Client: The target is Immunity protein 26 from Actinomycetes, possibly just one domain of it: MGRTNYQEGDWFAVPLRTGGYAIGLVARASRDGILLGYFFGPRRDEIPSLTDVDDLAQGDALLVGRFGHLGLEQGRWPIVGRLANWSRDAWPMPALVRYEELSGRSFKVTYAEDDPSRLVREDRILPGAAEQRPRDGLMGPGFVEKVLTGAAR

My starting design is a 70-residue minibinder: NEVDVEGEIFLIVYQYKKAGKKNPKKLIEKFNAIKKIAEKNGYDLEDVLDQFKAVLKVDGMDFEEVLRRA

What does the site look like?

Consultant: It is mostly loops and helices. The binder's opening loop lies against the target's Arg17, Gly140, Phe143 and Lys146. Helix 1 runs past target Arg76, Leu138 and Asp32, among others, and helix 3 rests on target Leu70 and Glu73. The structures, and whether a mutation helps or harms binding, are computed rather than measured.

Client: Binder Asp4, in the opening loop, hydrogen-bonds to the backbone of target Gly140 and leans on Phe143. Does Asp4Glu favour or disfavour binding?

Consultant: It is predicted to disfavour binding strongly. The variant has no reliable placement on the target. Since the charge is the same, the extra methylene probably carries the carboxylate past its backbone partner.

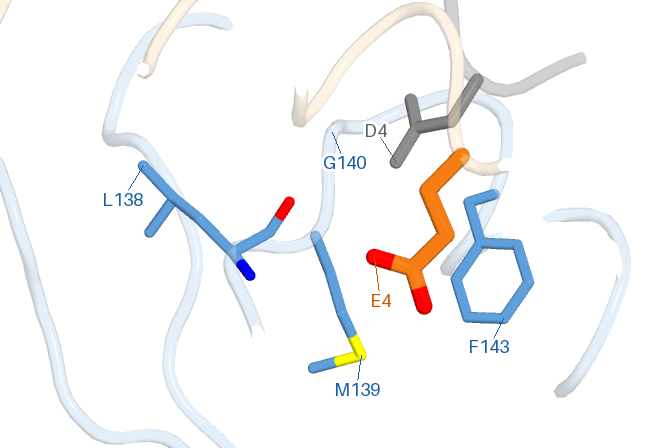
Asp4Glu, with the old side chain in gray, the new one in orange, and target Leu138, Met139, Gly140 and Phe143 in blue. Dashes in these pictures mark polar contacts in a single prediction; the text counts only contacts that most of the models share.

Client: In helix 1, binder Glu6 forms a salt bridge with target Arg76, touches Pro141 and hydrogen-bonds to the Gly142 backbone. Is Glu6Pro likely to reinforce the interaction?

Consultant: No, it is expected to undermine it severely, and no dependable binding mode emerges. Proline cannot make either polar contact, and it may also distort the helix.

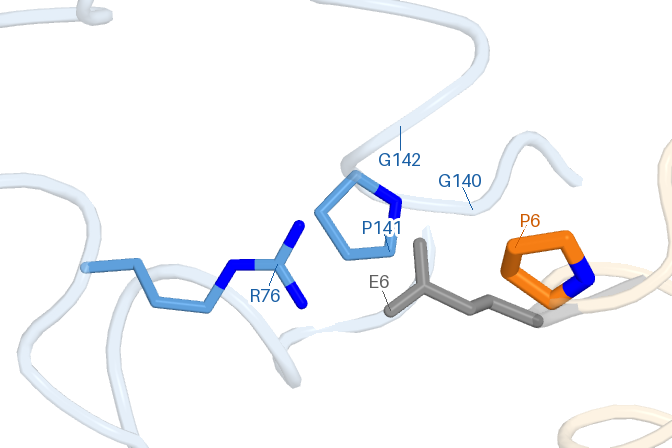
Glu6Pro laid onto the earlier design's pose, beside target Arg76, Gly140, Pro141 and Gly142.

Client: Binder Gln51, in helix 3, has no lasting contact with the target. Is Gln51Asp a gain-of-affinity mutation?

Consultant: Yes, predicted affinity improves, and this design becomes the baseline. Asp51 also makes no lasting target contact. Elsewhere, binder Val58 gains contact with target Leu70, while binder Glu2 loses its salt bridge to target Arg17. The benefit may be indirect, as the contacts don't clearly explain it.

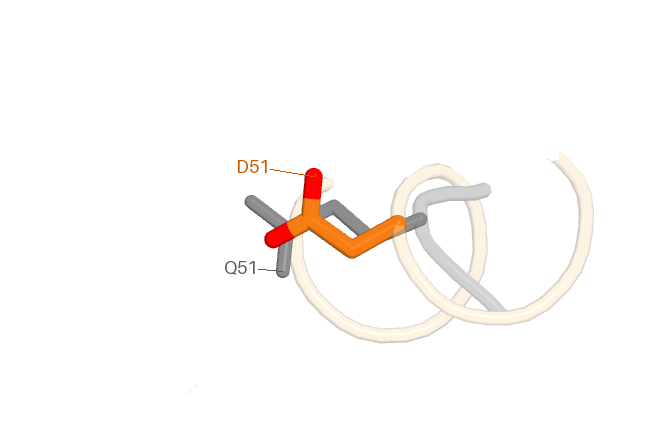
Gln51Asp, with no target residue near enough to draw.

Client: In this baseline, Asp59 of helix 3 hydrogen-bonds to target His69. Is the Asp59Val design a weaker or stronger partner?

Consultant: Much weaker, by prediction, and its position on the target is uncertain. Valine's side chain cannot hydrogen-bond, so helix 3 plausibly loses an anchor.

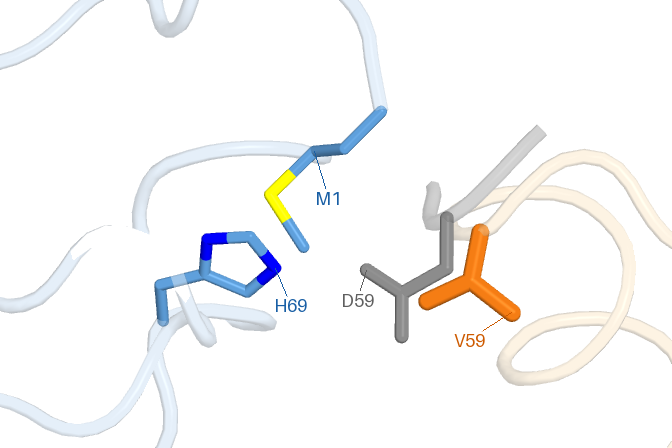
Asp59Val near target Met1 and His69.

Client: What does Asp59Tyr, replacing that same partner of target His69, do to the strength of the complex?

Consultant: It greatly weakens the modelled complex, again leaving no trustworthy arrangement. Tyrosine can hydrogen-bond, but it is bulky and neutral. Together with valine, it suggests that this spot prefers a short, acidic side chain.

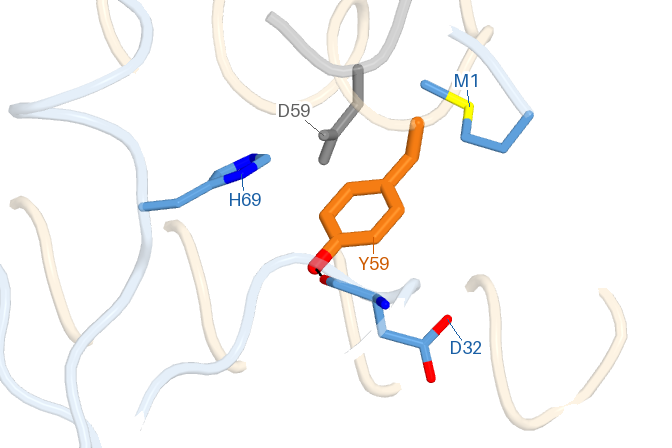
Asp59Tyr near target Met1, Asp32 and His69.

Client: Next door, binder Val58 sits against target Leu70 and Glu73. Should Val58Phe be avoided?

Consultant: Yes, predicted binding drops sharply. Phe58 keeps target Glu73 but loses Leu70, and a new salt bridge from binder Lys17 to target Asp32 doesn't compensate. The ring is probably too large to settle where valine fits.

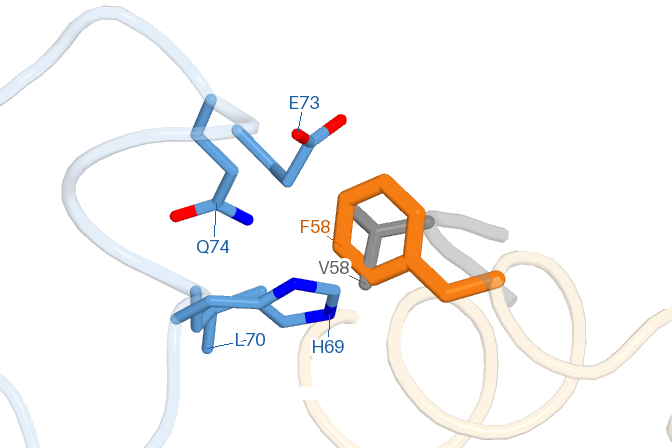
Val58Phe with target His69, Leu70, Glu73 and Gln74.

Client: With Asp51 in place, binder Asp4 touches target Met139 as well as Phe143, and still bonds to the Gly140 backbone. Does Asp4Glu favour binding in this setting?

Consultant: It heavily disfavours computed binding here too, with no convincing fit to the target. That points to a local problem of side-chain length, which Asp51 doesn't relieve.

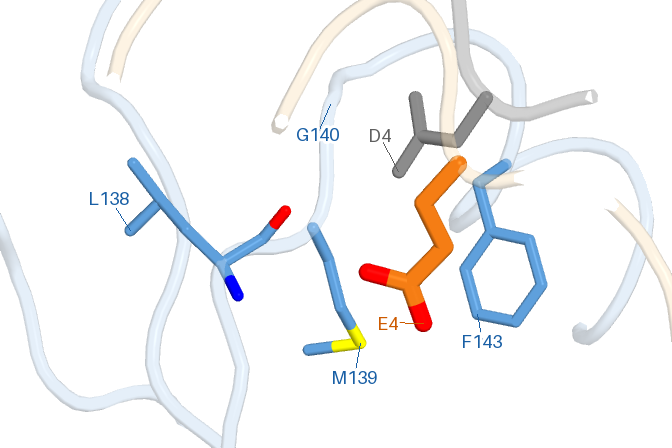
Asp4Glu beside target Leu138, Met139, Gly140 and Phe143.

Client: Binder Glu6 still engages target Arg76, Pro141 and Gly142. Is Glu6Val likely to reinforce the interaction?

Consultant: No, it is predicted to undermine it. Val6 rests against target Gly140 and Pro141, but the salt bridge and the backbone hydrogen bond are gone. Nonpolar contact seems an incomplete substitute for them.

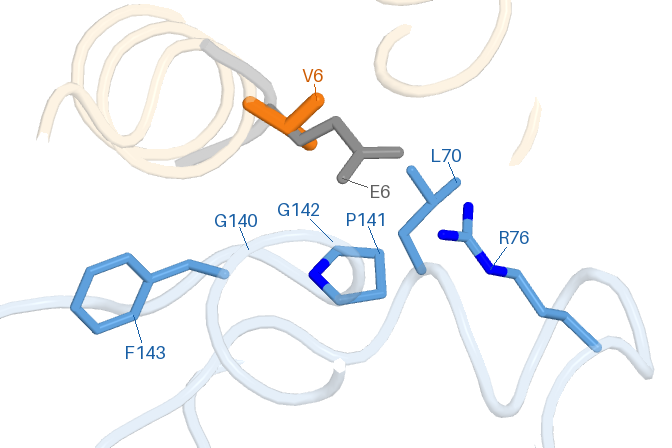
Glu6Val among target Leu70, Arg76, Gly140, Pro141, Gly142 and Phe143.

Client: Asp4Gly removes the binder side chain that meets target Met139, Gly140 and Phe143. Does it gain affinity?

Consultant: No, it greatly reduces predicted affinity, and the binder cannot be placed with any certainty. Glycine offers no carboxylate and may loosen the loop. With glutamate also faring badly, the position seems to need an acid of just aspartate's reach.

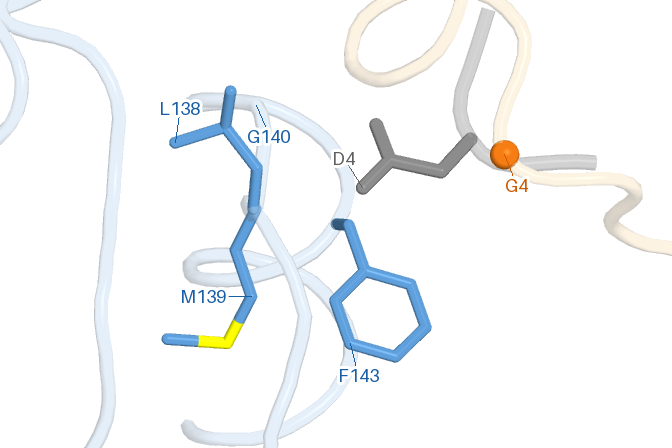
Asp4Gly laid onto the earlier design's pose, beside target Leu138, Met139, Gly140 and Phe143.

Client: Binder Glu2, in the opening loop, forms a salt bridge with target Lys146. Is the Glu2Arg design a weaker or stronger partner?

Consultant: Far weaker, it appears from the prediction. Arg2 lies on target Phe143 and Val147 instead, and binder Glu6 loses its salt bridge to target Arg76. Reversing the charge beside a basic patch probably disturbs this whole end of the interface.

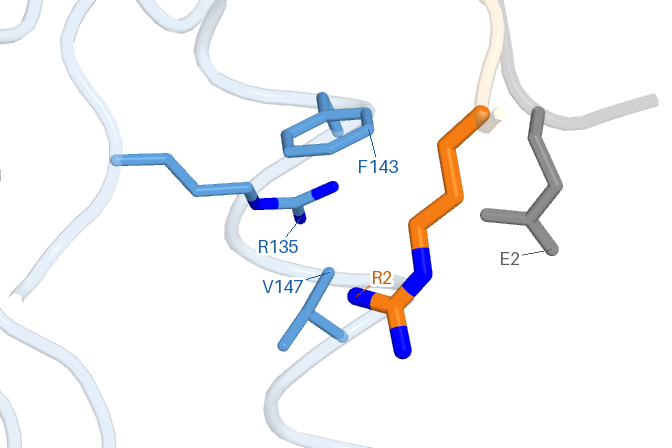
Glu2Arg, with the old binder laid onto the new pose, near target Arg135, Phe143 and Val147.

Client: Binder Glu8, in helix 1, has no persistent partner on the target. What does Glu8Lys do to the strength of the complex?

Consultant: It strengthens the modelled complex, so Lys8 joins Asp51 in the baseline. The lysine has no persistent target partner either, but binder Glu2 switches its salt bridge from target Lys146 to Arg17. Easing repulsion in an acidic stretch of the binder might help, though the contacts leave the cause open.

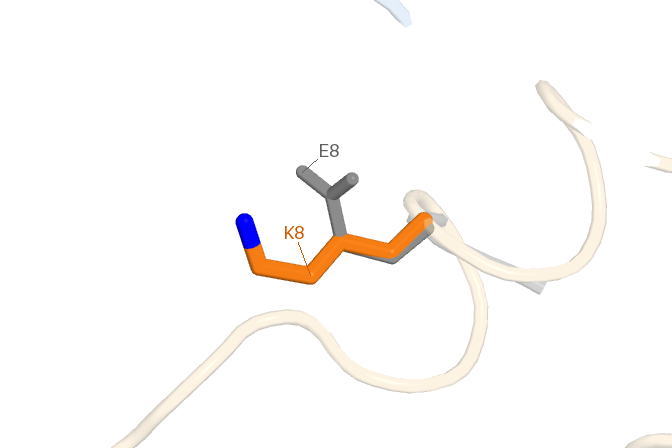
Glu8Lys, with no target residue within drawing range.

Client: Binder Gly7, also in helix 1, only grazes target Leu138, Met139 and Gly140. Should Gly7Leu be avoided?

Consultant: Yes, expected binding falls steeply, and no credible complex results. The helix probably passes so close to this target loop that a leucine has no room. Light contact at a glycine need not mean there is a cavity to fill.

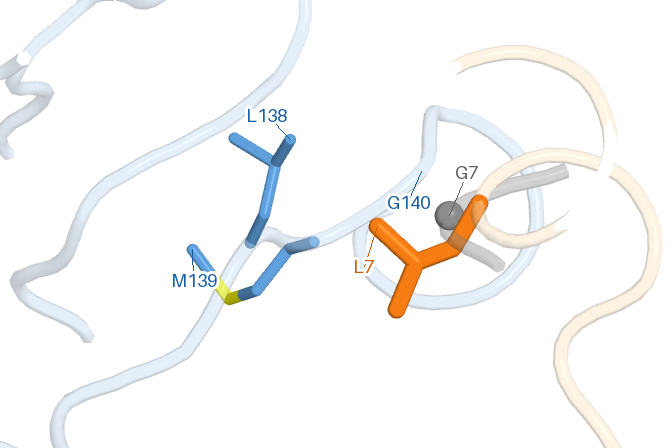
Gly7Leu facing target Leu138, Met139 and Gly140.

Client: Further along helix 1, binder Lys18 makes a salt bridge with target Asp32. Does Lys18Tyr favour or disfavour binding?

Consultant: It strongly disfavours predicted binding. Tyr18 keeps no regular contact with the target, and binder Asp59 loses its hydrogen bond to target His69. A neutral ring cannot replace the charge pair, which may help hold the neighbouring contacts in place.

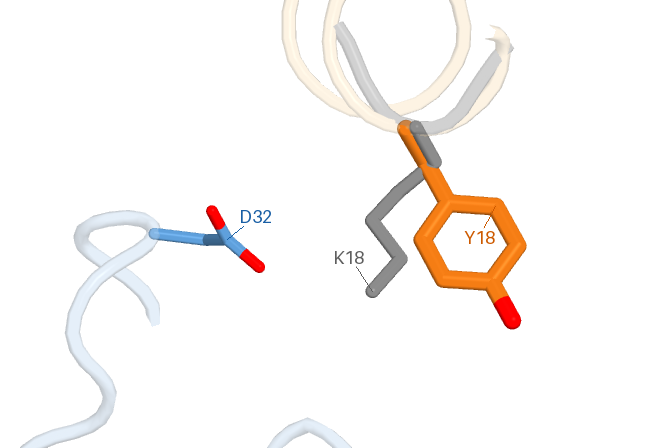
Lys18Tyr and target Asp32.

Client: Back at binder Glu6, with its salt bridge to target Arg76 and its contacts with Pro141 and Gly142, is Glu6Tyr likely to reinforce the interaction?

Consultant: No, it is computed to undermine it badly. Tyr6 spreads over target Gly68, Leu70 and the stretch from Leu138 to Pro141, and the binder shifts. Binder Ala54 reaches target Leu70, but binder Glu2 lets go of target Arg17 and Lys146, and binder Asp4 loses its bond to target Gly140. Like proline and valine, tyrosine gives up the carboxylate, and its bulk seems to displace the opening loop as well.

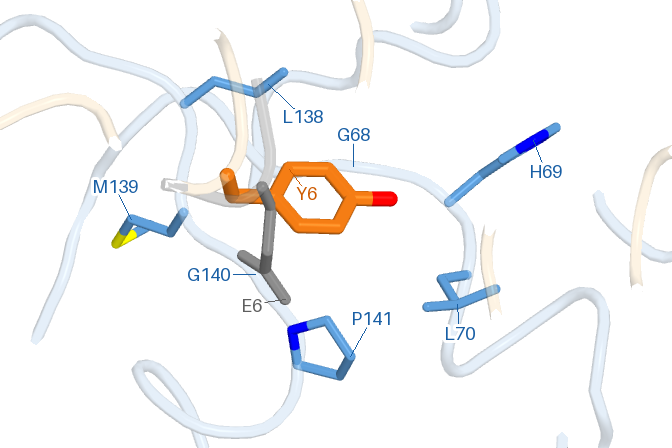
Glu6Tyr, with the old binder laid onto the new pose, among target Gly68, His69, Leu70 and Leu138 through Pro141.

Client: Binder Phe10, in helix 1, nestles against target Gly33, Ile34, Gly68, His69 and Leu138. Is Phe10Asn a gain-of-affinity mutation?

Consultant: No, predicted affinity is far lower, and the binding mode becomes unclear. The small amide presumably gives up the ring's broad contact without supplying enough in return.

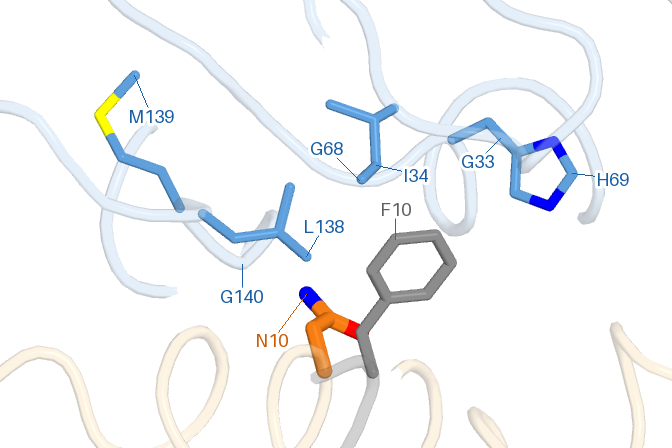
Phe10Asn with target Gly33, Ile34, Gly68, His69 and Leu138 through Gly140.

Client: Phe10Glu replaces that same ring with an acid. Is this design a weaker or stronger partner?

Consultant: Stronger, by prediction, and it becomes the baseline. Glu10 lies against target Gly68 and Leu70 and hydrogen-bonds to the backbone of His69 and Leu70. Binder Tyr14 also gains a hydrogen bond to the backbone of target Ser117. Backbone NH groups are good partners for a carboxylate, and glutamate probably has the reach and charge to use them where asparagine does not.

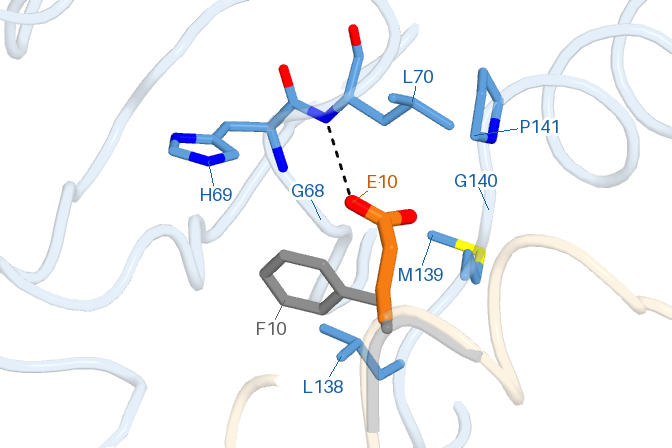
Phe10Glu with target Gly68, His69, Leu70 and Leu138 through Pro141.

Client: Which design is best overall?

Consultant: The one carrying Glu8Lys, Phe10Glu and Gln51Asp. It is predicted to bind far better than the starting design, and its interface is modelled with confidence: NEVDVEGKIELIVYQYKKAGKKNPKKLIEKFNAIKKIAEKNGYDLEDVLDDFKAVLKVDGMDFEEVLRRA

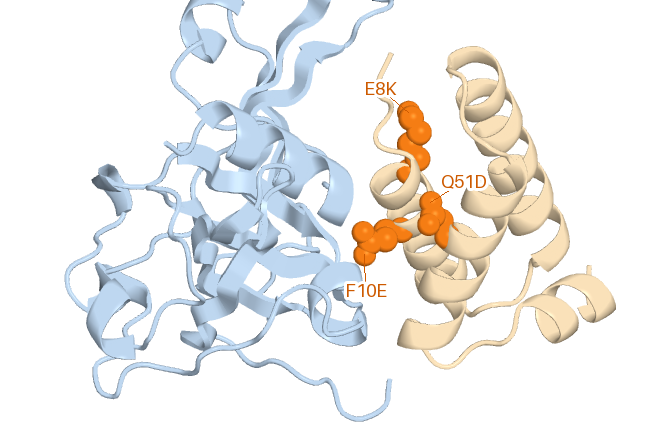
The whole final complex, with the target in pale blue, the binder in pale orange, and binder Lys8, Glu10 and Asp51 as orange spheres.

Client: So what does this target want from a binder?

Consultant: The predictions favour precisely placed acids. On the binder, Asp4 meets the backbone of target Gly140, Glu6 meets target Arg76 and Gly142, and Glu10 meets the backbone of target His69 and Leu70. Binder Glu2 faces the target's basic Arg17 and Lys146, and binder Asp59 bonds to target His69.

Around these, the best design has compact valines at 55 and 58 on target Leu70, Leu11 on target Leu138, and Tyr14 on target Asp32, Ile34 and Ser117, though of those positions only 58 is varied. Lysine is preferred to tyrosine at 18, even if binder Lys17 is the lysine touching target Asp32 in the final model. Binder Lys8 and Asp51 seem to help indirectly.

The predictions argue against bulk at binder positions 7 and 58, a positive charge at 2, a longer or missing side chain at 4, losing the acid at 6 or 59, and a short neutral amide at 10.